Interviewer: The target is an Lrp/AsnC ligand binding domain-containing protein from Methylophilus: MMTCIMLVNAERQQMATVAETLASLAQVTEVYSVSGQYDLVAVIQVTGPEALSALVTHQLAAISGIVRTETMLSLRSYRKQDLDAMFDIGSS

The starting nanobody, numbered sequentially, is: QVKLQESGGGLVQPGGSLRLSCASSVPLSNFDDLGWYRQAPGKQRELVAGIKSGGRLEYADSVKGRFTISRDDAKNTVFLQMNSLTTEDTAVYYCNALQYSGGIIRNYWGQGTQVTVSS

The two are predicted to dock like this:
């Protein structure tokens, strides 16, 4: 499993619908409405780069109201419980 | 900021032709994939035609032989030539561009242009 962070801009009048549609996708675990240059942040779990590409080019393409996305691969994750137990625990 | 702007939509009779244009605010060489999608009322947005990295062209079965995607890098413009139009081609047409860079996927959409095919 590979975690990705997706930044989203959406049409103003479709913001809530886009957020709800993204949250309904099996690969999307969380969607946040945020401040700043982007409107939404989605946390995505996929099996690999091919699955990520398919999500972007197929499932996201079907969602009207998305203006742009920027999707980043996570390189390493740090969780509070991992830090409490031991540093450098390979939970990647 | 990258912006895509479609133009060239309108009303046309069955059997007619239209050429859509998508102007990019940045060179087209910045993108790996370019494409046209369409969304008819009550339907999901679907791929119509694409230019993949390396220049490979892709078309939906419903438009093969009738539509041609092309690009003019000097004008930062992607085109969709649509011939032999039918009422089933009525939709809002959207320009799309994908950029893969250093583990980041950027996906850009235009606002759309309406194409209406009716007698």
């Amino acid at each position: 499993m590979m975690t990705c962070i997706m930044l989203v801009n959406a049409e103003r009048q479709q913001m809530a619908t886009v957020a709800e549609t993204l949250a309904s996708l099996a690969q999307v675990t969380e969607v946040y409405s945020v401040s700043g240059q982007y409107d939404l942040v989605a946390v995505i779990q996929v099996t690999g780069p091919e699955a990520l590409s398919a999500l972007v080019t197929h499932q996201l393409a079907a969602i009207s109201g998305i203006v742009r996305t920027e999707t980043m691969l996570s390189l390493r994750s740090y969780r509070k419980q991992d830090l409490d137990a031991m540093f450098d625990i390979g939970s990647s | 900021q990258v912006k895509l702007q479609e133009s060239g939509g309108g009303l046309v009779q069955p059997g007619g032709s239209l050429r859509l244009s998508c102007a990019s605010s940045v060179p087209l060489s910045n993108f790996d994939d370019l494409g046209w999608y369409r969304q008819a009322p009550g339907k999901q947005r679907e791929l119509v035609a694409g230019i993949k990295s390396g220049g490979r062209l892709e078309y939906a079965d419903s438009v093969k032989g009738r539509f041609t995607i092309s690009r003019d890098d000097a004008k930062n413009t992607v085109f969709l030539q649509m011939n032999s139009l039918t009422t089933e081609d009525t939709a809002v047409y959207y320009c799309n561009a994908l950029q893969y860079s250093g583990g980041i996927i950027r996906n850009y959409w235009g606002q759309g242009t309406q194409v209406t095919v009716s007698s």

Designer: All structures and binding effects here are predictions, not measurements, and may be mistaken.

Interviewer: Take Y100N/R106N, in the binder's CDR3. Y100 hydrogen-bonds to target S53, and R106 forms a salt bridge with target E70.

Designer: Predicted affinity rises, making this the reference. N100 has no steady contact, while N106 rests against E70 and hydrogen-bonds to target R68. That bond may offset the lost salt bridge, but neither mutation is isolated.

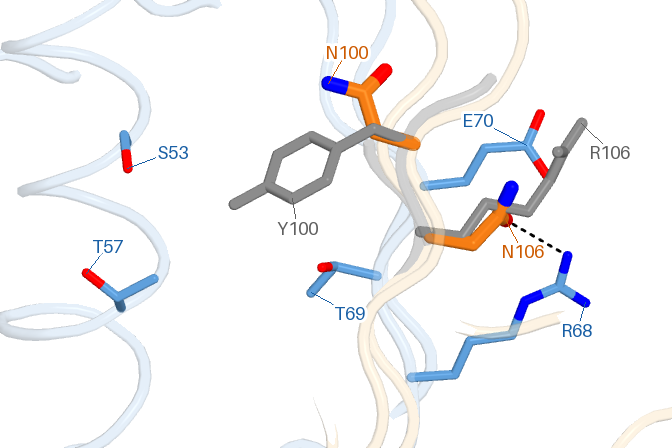
R106N and Y100N near target S53, R68 and E70, with old side chains gray, new ones orange and target residues blue. In every panel, a dashed line is a polar contact in that particular model; the description keeps to bonds found in a majority of the models.

Interviewer: What about G103F/I105L/N106P? G103 grazes target T71 to L73, I105 packs against target L52 and pairs backbones with T71, and N106 bonds to R68.

Designer: Computed binding goes down sharply. F103 reaches target M2, P49 and L73, and L105 keeps isoleucine's contacts, but P106 loses the R68 bond. Proline may also strain a segment that pairs with a target strand.

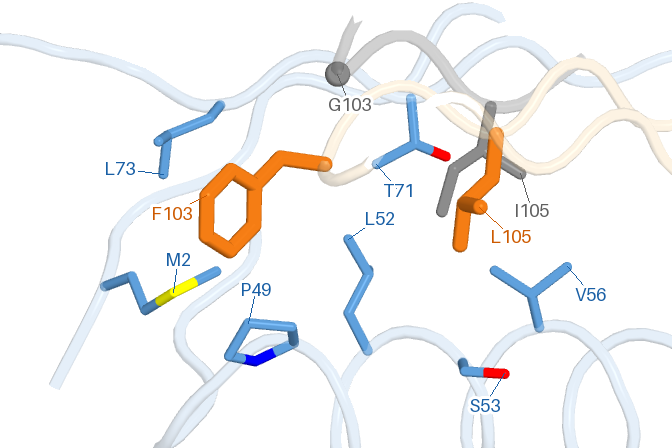
I105L and G103F with target M2, P49, L52 and L73.

Interviewer: And I105Y/N106S, replacing the side chains against target L52 and R68?

Designer: A predicted loss. Y105 spreads across L52, S53 and V56 on the target helix, but S106 gives up the R68 bond and binder I104 leaves target M72. The ring may displace its neighbors.

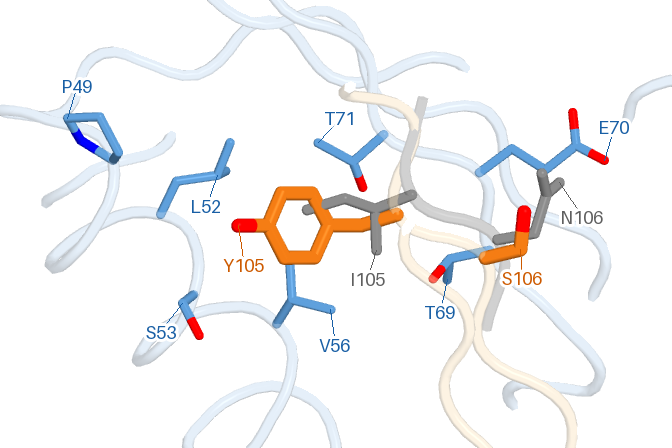
I105Y and N106S with target L52, S53, V56 and E70.

Interviewer: Suppose it's I105Y/N106T, at those same contacts?

Designer: Predicted affinity falls steeply. Y105 packs on V56 rather than L52, and T106 touches R68 without bonding. Binder N107 gains a hydrogen bond to V56's backbone, but I104 again leaves M72. Threonine seems to suit this pairing less than serine.

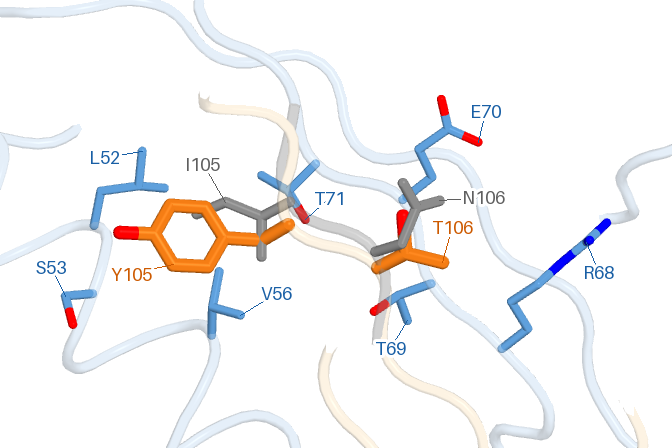
I105Y and N106T with target L52, V56 and R68.

Interviewer: How does I104D/I105Y fare? I104 lies against target E70 and M72, and I105 against L52.

Designer: The predicted loss is large. Y105 retains L52 and the T71 backbone pairing, while D104 keeps only M72. Aspartate may be repelled by E70, although tyrosine, common to these losses, could share the blame.

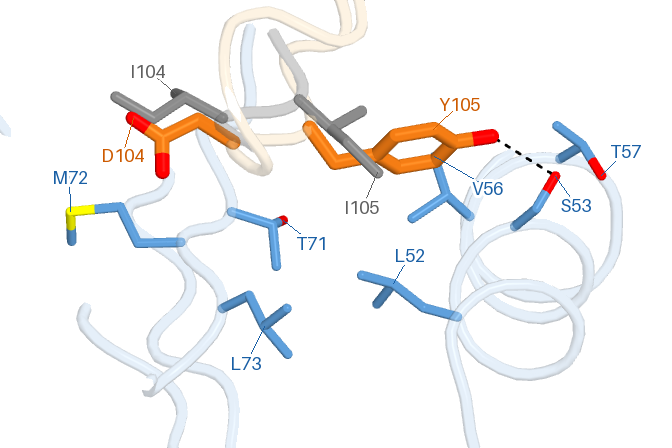
I105Y and I104D with target L52, T71 and M72.

Interviewer: Consider N106R/N107S. N106 bonds to target R68, while N107 touches V56 and pairs backbones with T69.

Designer: Computed binding goes up, and this becomes the reference. R106 restores the E70 salt bridge. S107 keeps the backbone pairing and leaves V56, which binder I105 now touches. Small serine plausibly makes room for that hydrophobic packing.

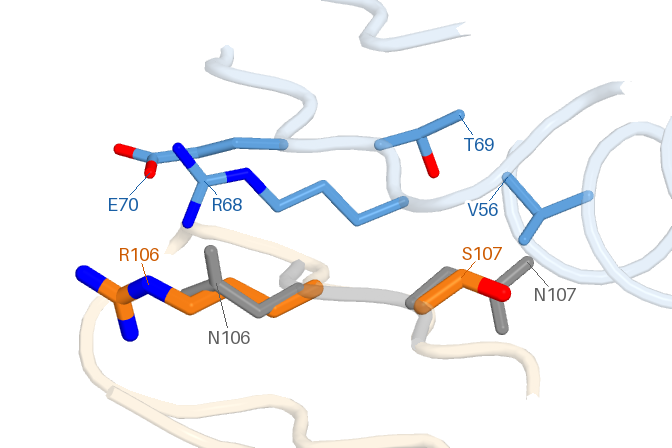
N107S and N106R with target V56, R68, T69 and E70.

Interviewer: What happens with R106N/S107T/Y108T? The old residues meet target E70, T69 and R68, respectively.

Designer: Predicted affinity holds about level, so the reference stays. T107 adds a hydrogen bond to T69, perhaps offsetting the losses: the salt bridge goes, T108 only brushes R68, and I105 leaves V56.

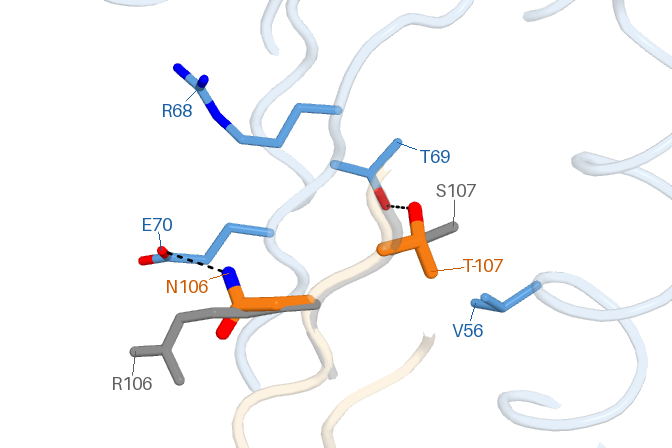
S107T and R106N with target V56, R68, T69 and E70.

Interviewer: And I104V/S107N? I104 covers target E70 and M72, and S107 pairs with T69.

Designer: Predicted affinity falls. V104 keeps both contacts, but N107 takes V56 back from I105. That fits the idea that isoleucine is V56's better partner, though valine could contribute to the loss.

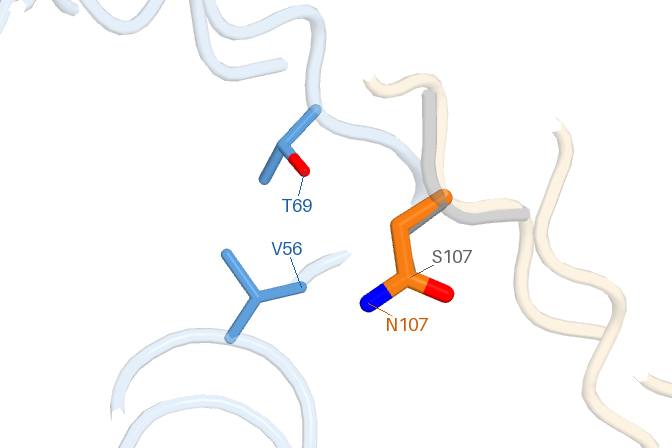
S107N with target V56 and T69.

Interviewer: Take I104N/Y108V, where I104 rests on target E70 and M72, and Y108 on R68.

Designer: Computed binding drops a long way. N104 stays against E70 and hydrogen-bonds to T71's backbone, but leaves M72, and V108 has no lasting contact. The new bond apparently cannot replace the lost packing.

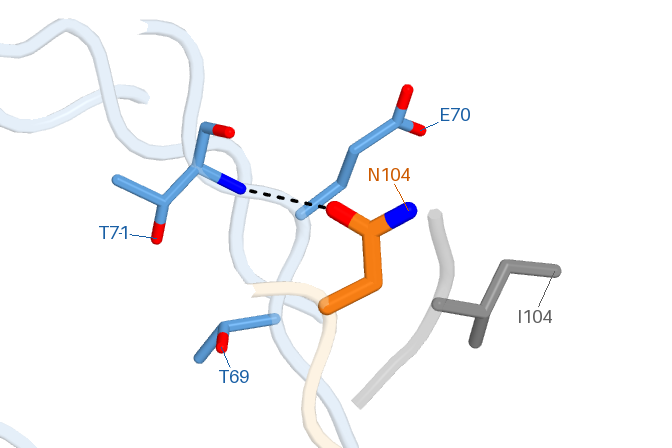
I104N with target T69, E70 and T71, the old binder superimposed on the new pose.

Interviewer: What of L98F/I104L/S107H? L98 skims target V56 and T57, I104 covers E70 and M72, and S107 pairs with T69.

Designer: A large predicted loss, with no reliable placement of the binder. Bulkier residues at 98 and 107 might crowd the helix, but there are no trustworthy contacts to explain it.

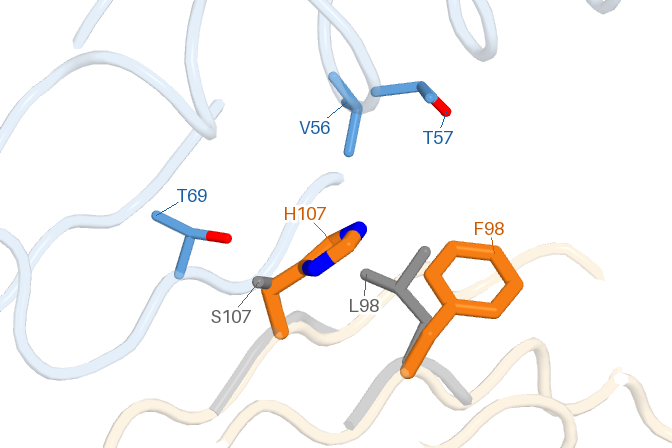
S107H and L98F with target V56, T57 and T69.

Interviewer: And N100P/S107N? N100 has no steady target contact, and S107 pairs with target T69.

Designer: Predicted affinity falls far. N107 again displaces I105 from V56. P100 makes no stable contact either, so any harm from proline probably comes through the loop's shape.

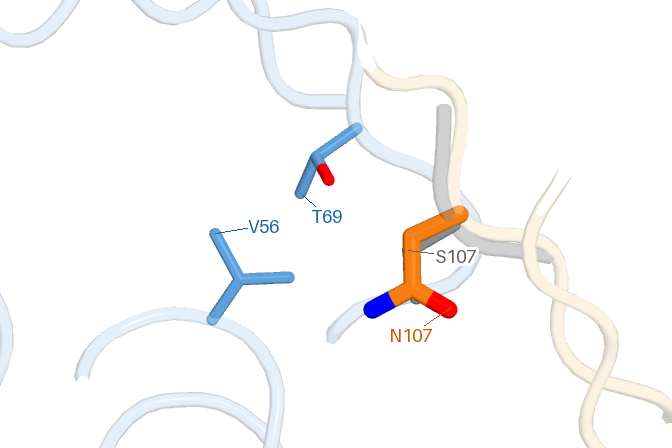
S107N beside target V56 and T69.

Interviewer: How about L98Y/Q99E/N100R? L98 just brushes target V56 and T57, and the others have no steady contact.

Designer: A predicted gain, and a new reference. Y98 packs against V56 and T57, R100 hydrogen-bonds to target S53, and E99 stays out of contact. Binder I105 also reaches S53, and S107 adds hydrogen bonds to T69. Longer side chains on the helix may seat the whole loop better.

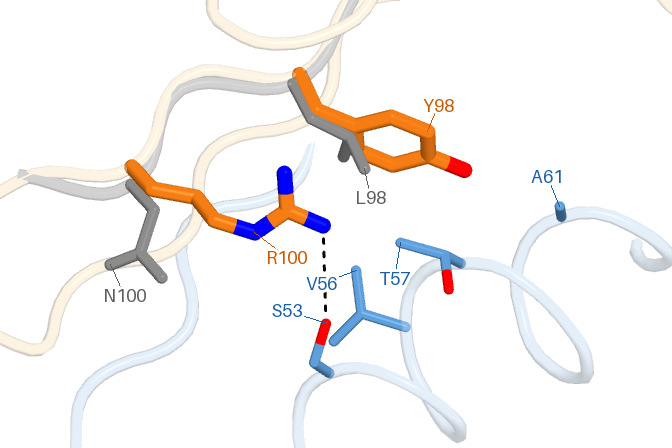
L98Y and N100R with target S53, V56 and T57.

Interviewer: Consider G103R/Y108T. G103 now pairs backbones with target L73, and Y108 lightly touches V67 and R68.

Designer: Computed binding goes down. R103 keeps the pairing and reaches target L75, T108 remains peripheral, and binder Q1 meets R68. However, S107 loses its added bonds to T69, suggesting a small shift along the strand.

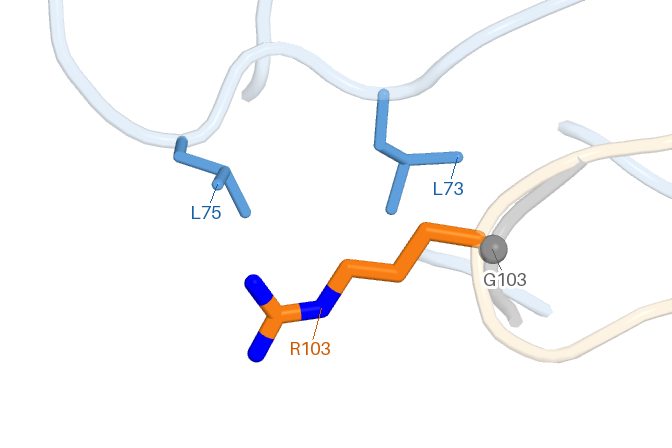
G103R with target L73 and L75.

Interviewer: What about S101E/I104T? S101 has no steady contact, and I104 now touches only target E70.

Designer: Predicted affinity rises, so both carry forward into the reference. T104 packs against E70 and M72, and binder Y108 settles onto R68. Threonine keeps a strand-friendly branched shape and may suit the polar E70. E101 makes no steady contact, though an indirect effect is possible.

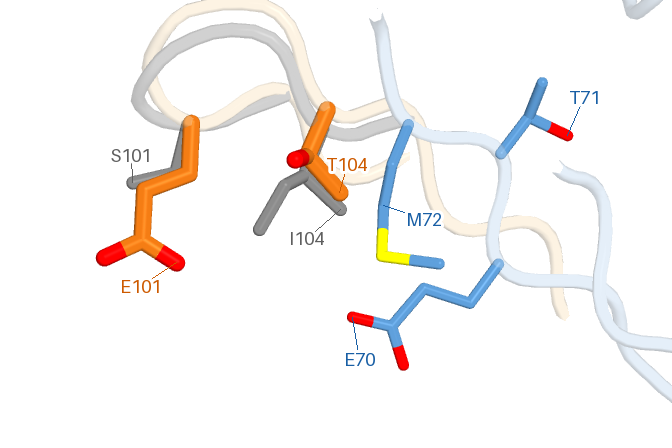
I104T and S101E with target E70, T71 and M72.

Interviewer: Take Y98L/G102S/S107Y. Y98 lies on target V56 and T57, G102 has no stable contact, and S107 hydrogen-bonds to T69.

Designer: That gives a large predicted loss. L98 hardly reaches the helix, and S102 stays out of contact. Y107 takes over V56 and T57, keeping only the backbone pairing with T69, while I105 loses S53 and V56. Binder Y37 and G103 gain bonds to the T57 and L73 backbones, but bulk at 107 probably costs more.

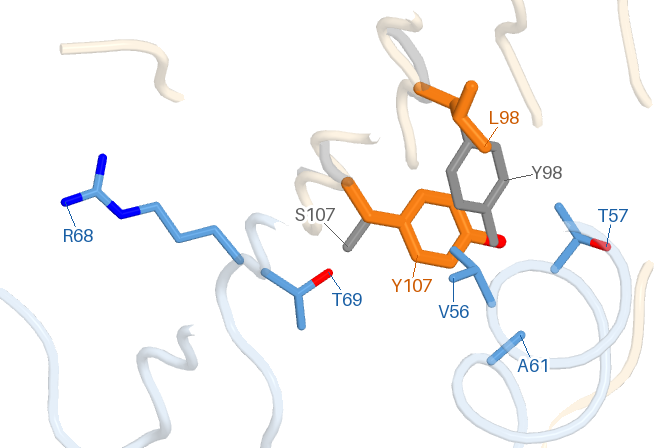
S107Y and Y98L with target V56, T57 and T69.

Interviewer: And Y98W/R106M? Y98 packs against the target helix, and R106 forms the E70 salt bridge.

Designer: Computed binding goes down heavily. W98 keeps the helix contacts, and M106 touches E70 without a charge to pair. R100 loses S53, and S107 loses a bond to T69's backbone. Earlier variants tolerate losing the salt bridge, so the larger ring may matter too.

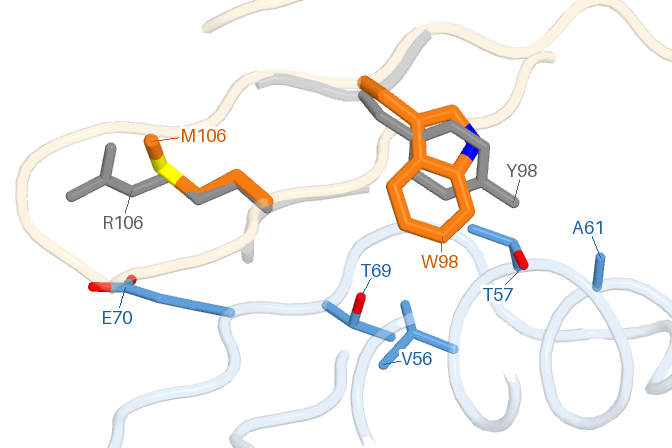
Y98W and R106M with target V56, T57 and E70.

Interviewer: Suppose Y98S/R100L replaces the contacts with target V56, T57 and S53?

Designer: Predicted affinity falls. Neither new residue holds a contact, I105 leaves S53, and S107 loses its added T69 bonds. This largely undoes the earlier changes, suggesting that Y98 and R100 together support their neighbors.

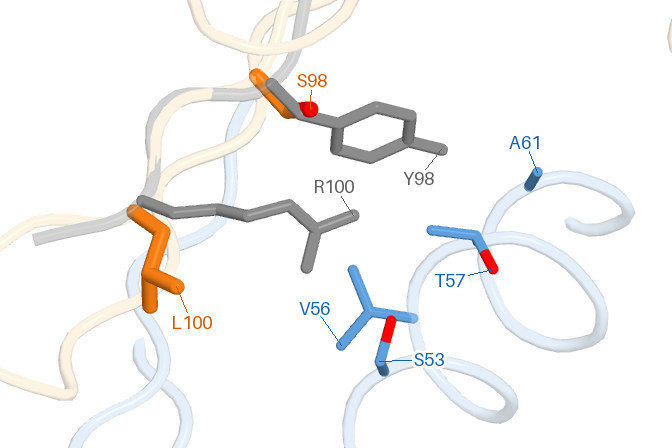
Y98S and R100L with target S53, V56 and T57.

Interviewer: What about Y98L/I105R/S107M? Y98 covers target V56 and T57, I105 covers L52, S53 and V56, and S107 bonds to T69.

Designer: A steep predicted loss. L98 only skims the helix. R105 still packs on L52 and V56, and bonds to S53 in place of R100. M107 touches V56 but keeps only the backbone pairing with T69. Long side chains probably crowd this space, and charge may sit poorly against L52 and V56.

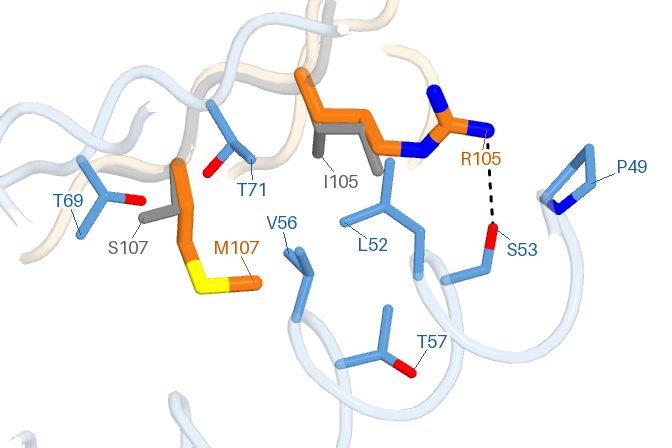
I105R and S107M with target L52, S53, V56 and T69.

Interviewer: Which design comes out best?

Designer: The one carrying L98Y/Q99E/Y100R/S101E/I104T/N107S relative to the start. Its predicted affinity is far higher, and its modelled interface is confident: QVKLQESGGGLVQPGGSLRLSCASSVPLSNFDDLGWYRQAPGKQRELVAGIKSGGRLEYADSVKGRFTISRDDAKNTVFLQMNSLTTEDTAVYYCNAYEREGGTIRSYWGQGTQVTVSS

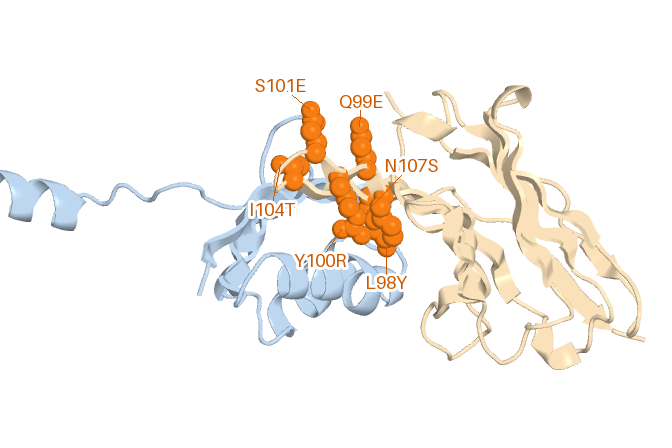
The final complex, with the target pale blue, the binder pale orange and side chains that differ from the start as orange spheres.

Interviewer: So what does this target want?

Designer: The predictions favor a binder that runs along the target's strand, with binder I105, S107 and W109 pairing backbones with target T71, T69 and V67. W109 also packs on target A61 and I66, while framework Y37, Q44 and R45 hold the A61 to I63 region, though these positions go unvaried.

Against the target helix, they favor tyrosine at 98 over V56 and T57, arginine at 100 reaching S53, and isoleucine at 105 on L52, S53 and V56. Position 107 does best with a small hydroxyl side chain that bonds to T69 and leaves V56 free. Along the strand, they favor threonine at 104 on E70 and M72, arginine at 106 beside E70, with asparagine a workable alternative, and tyrosine at 108 on R68.

They disfavor bulk at 103, 105 and 107, tryptophan or serine at 98, aspartate or asparagine at 104, and proline at 100 or 106. Since every variant combines mutations, each of these preferences remains an inference.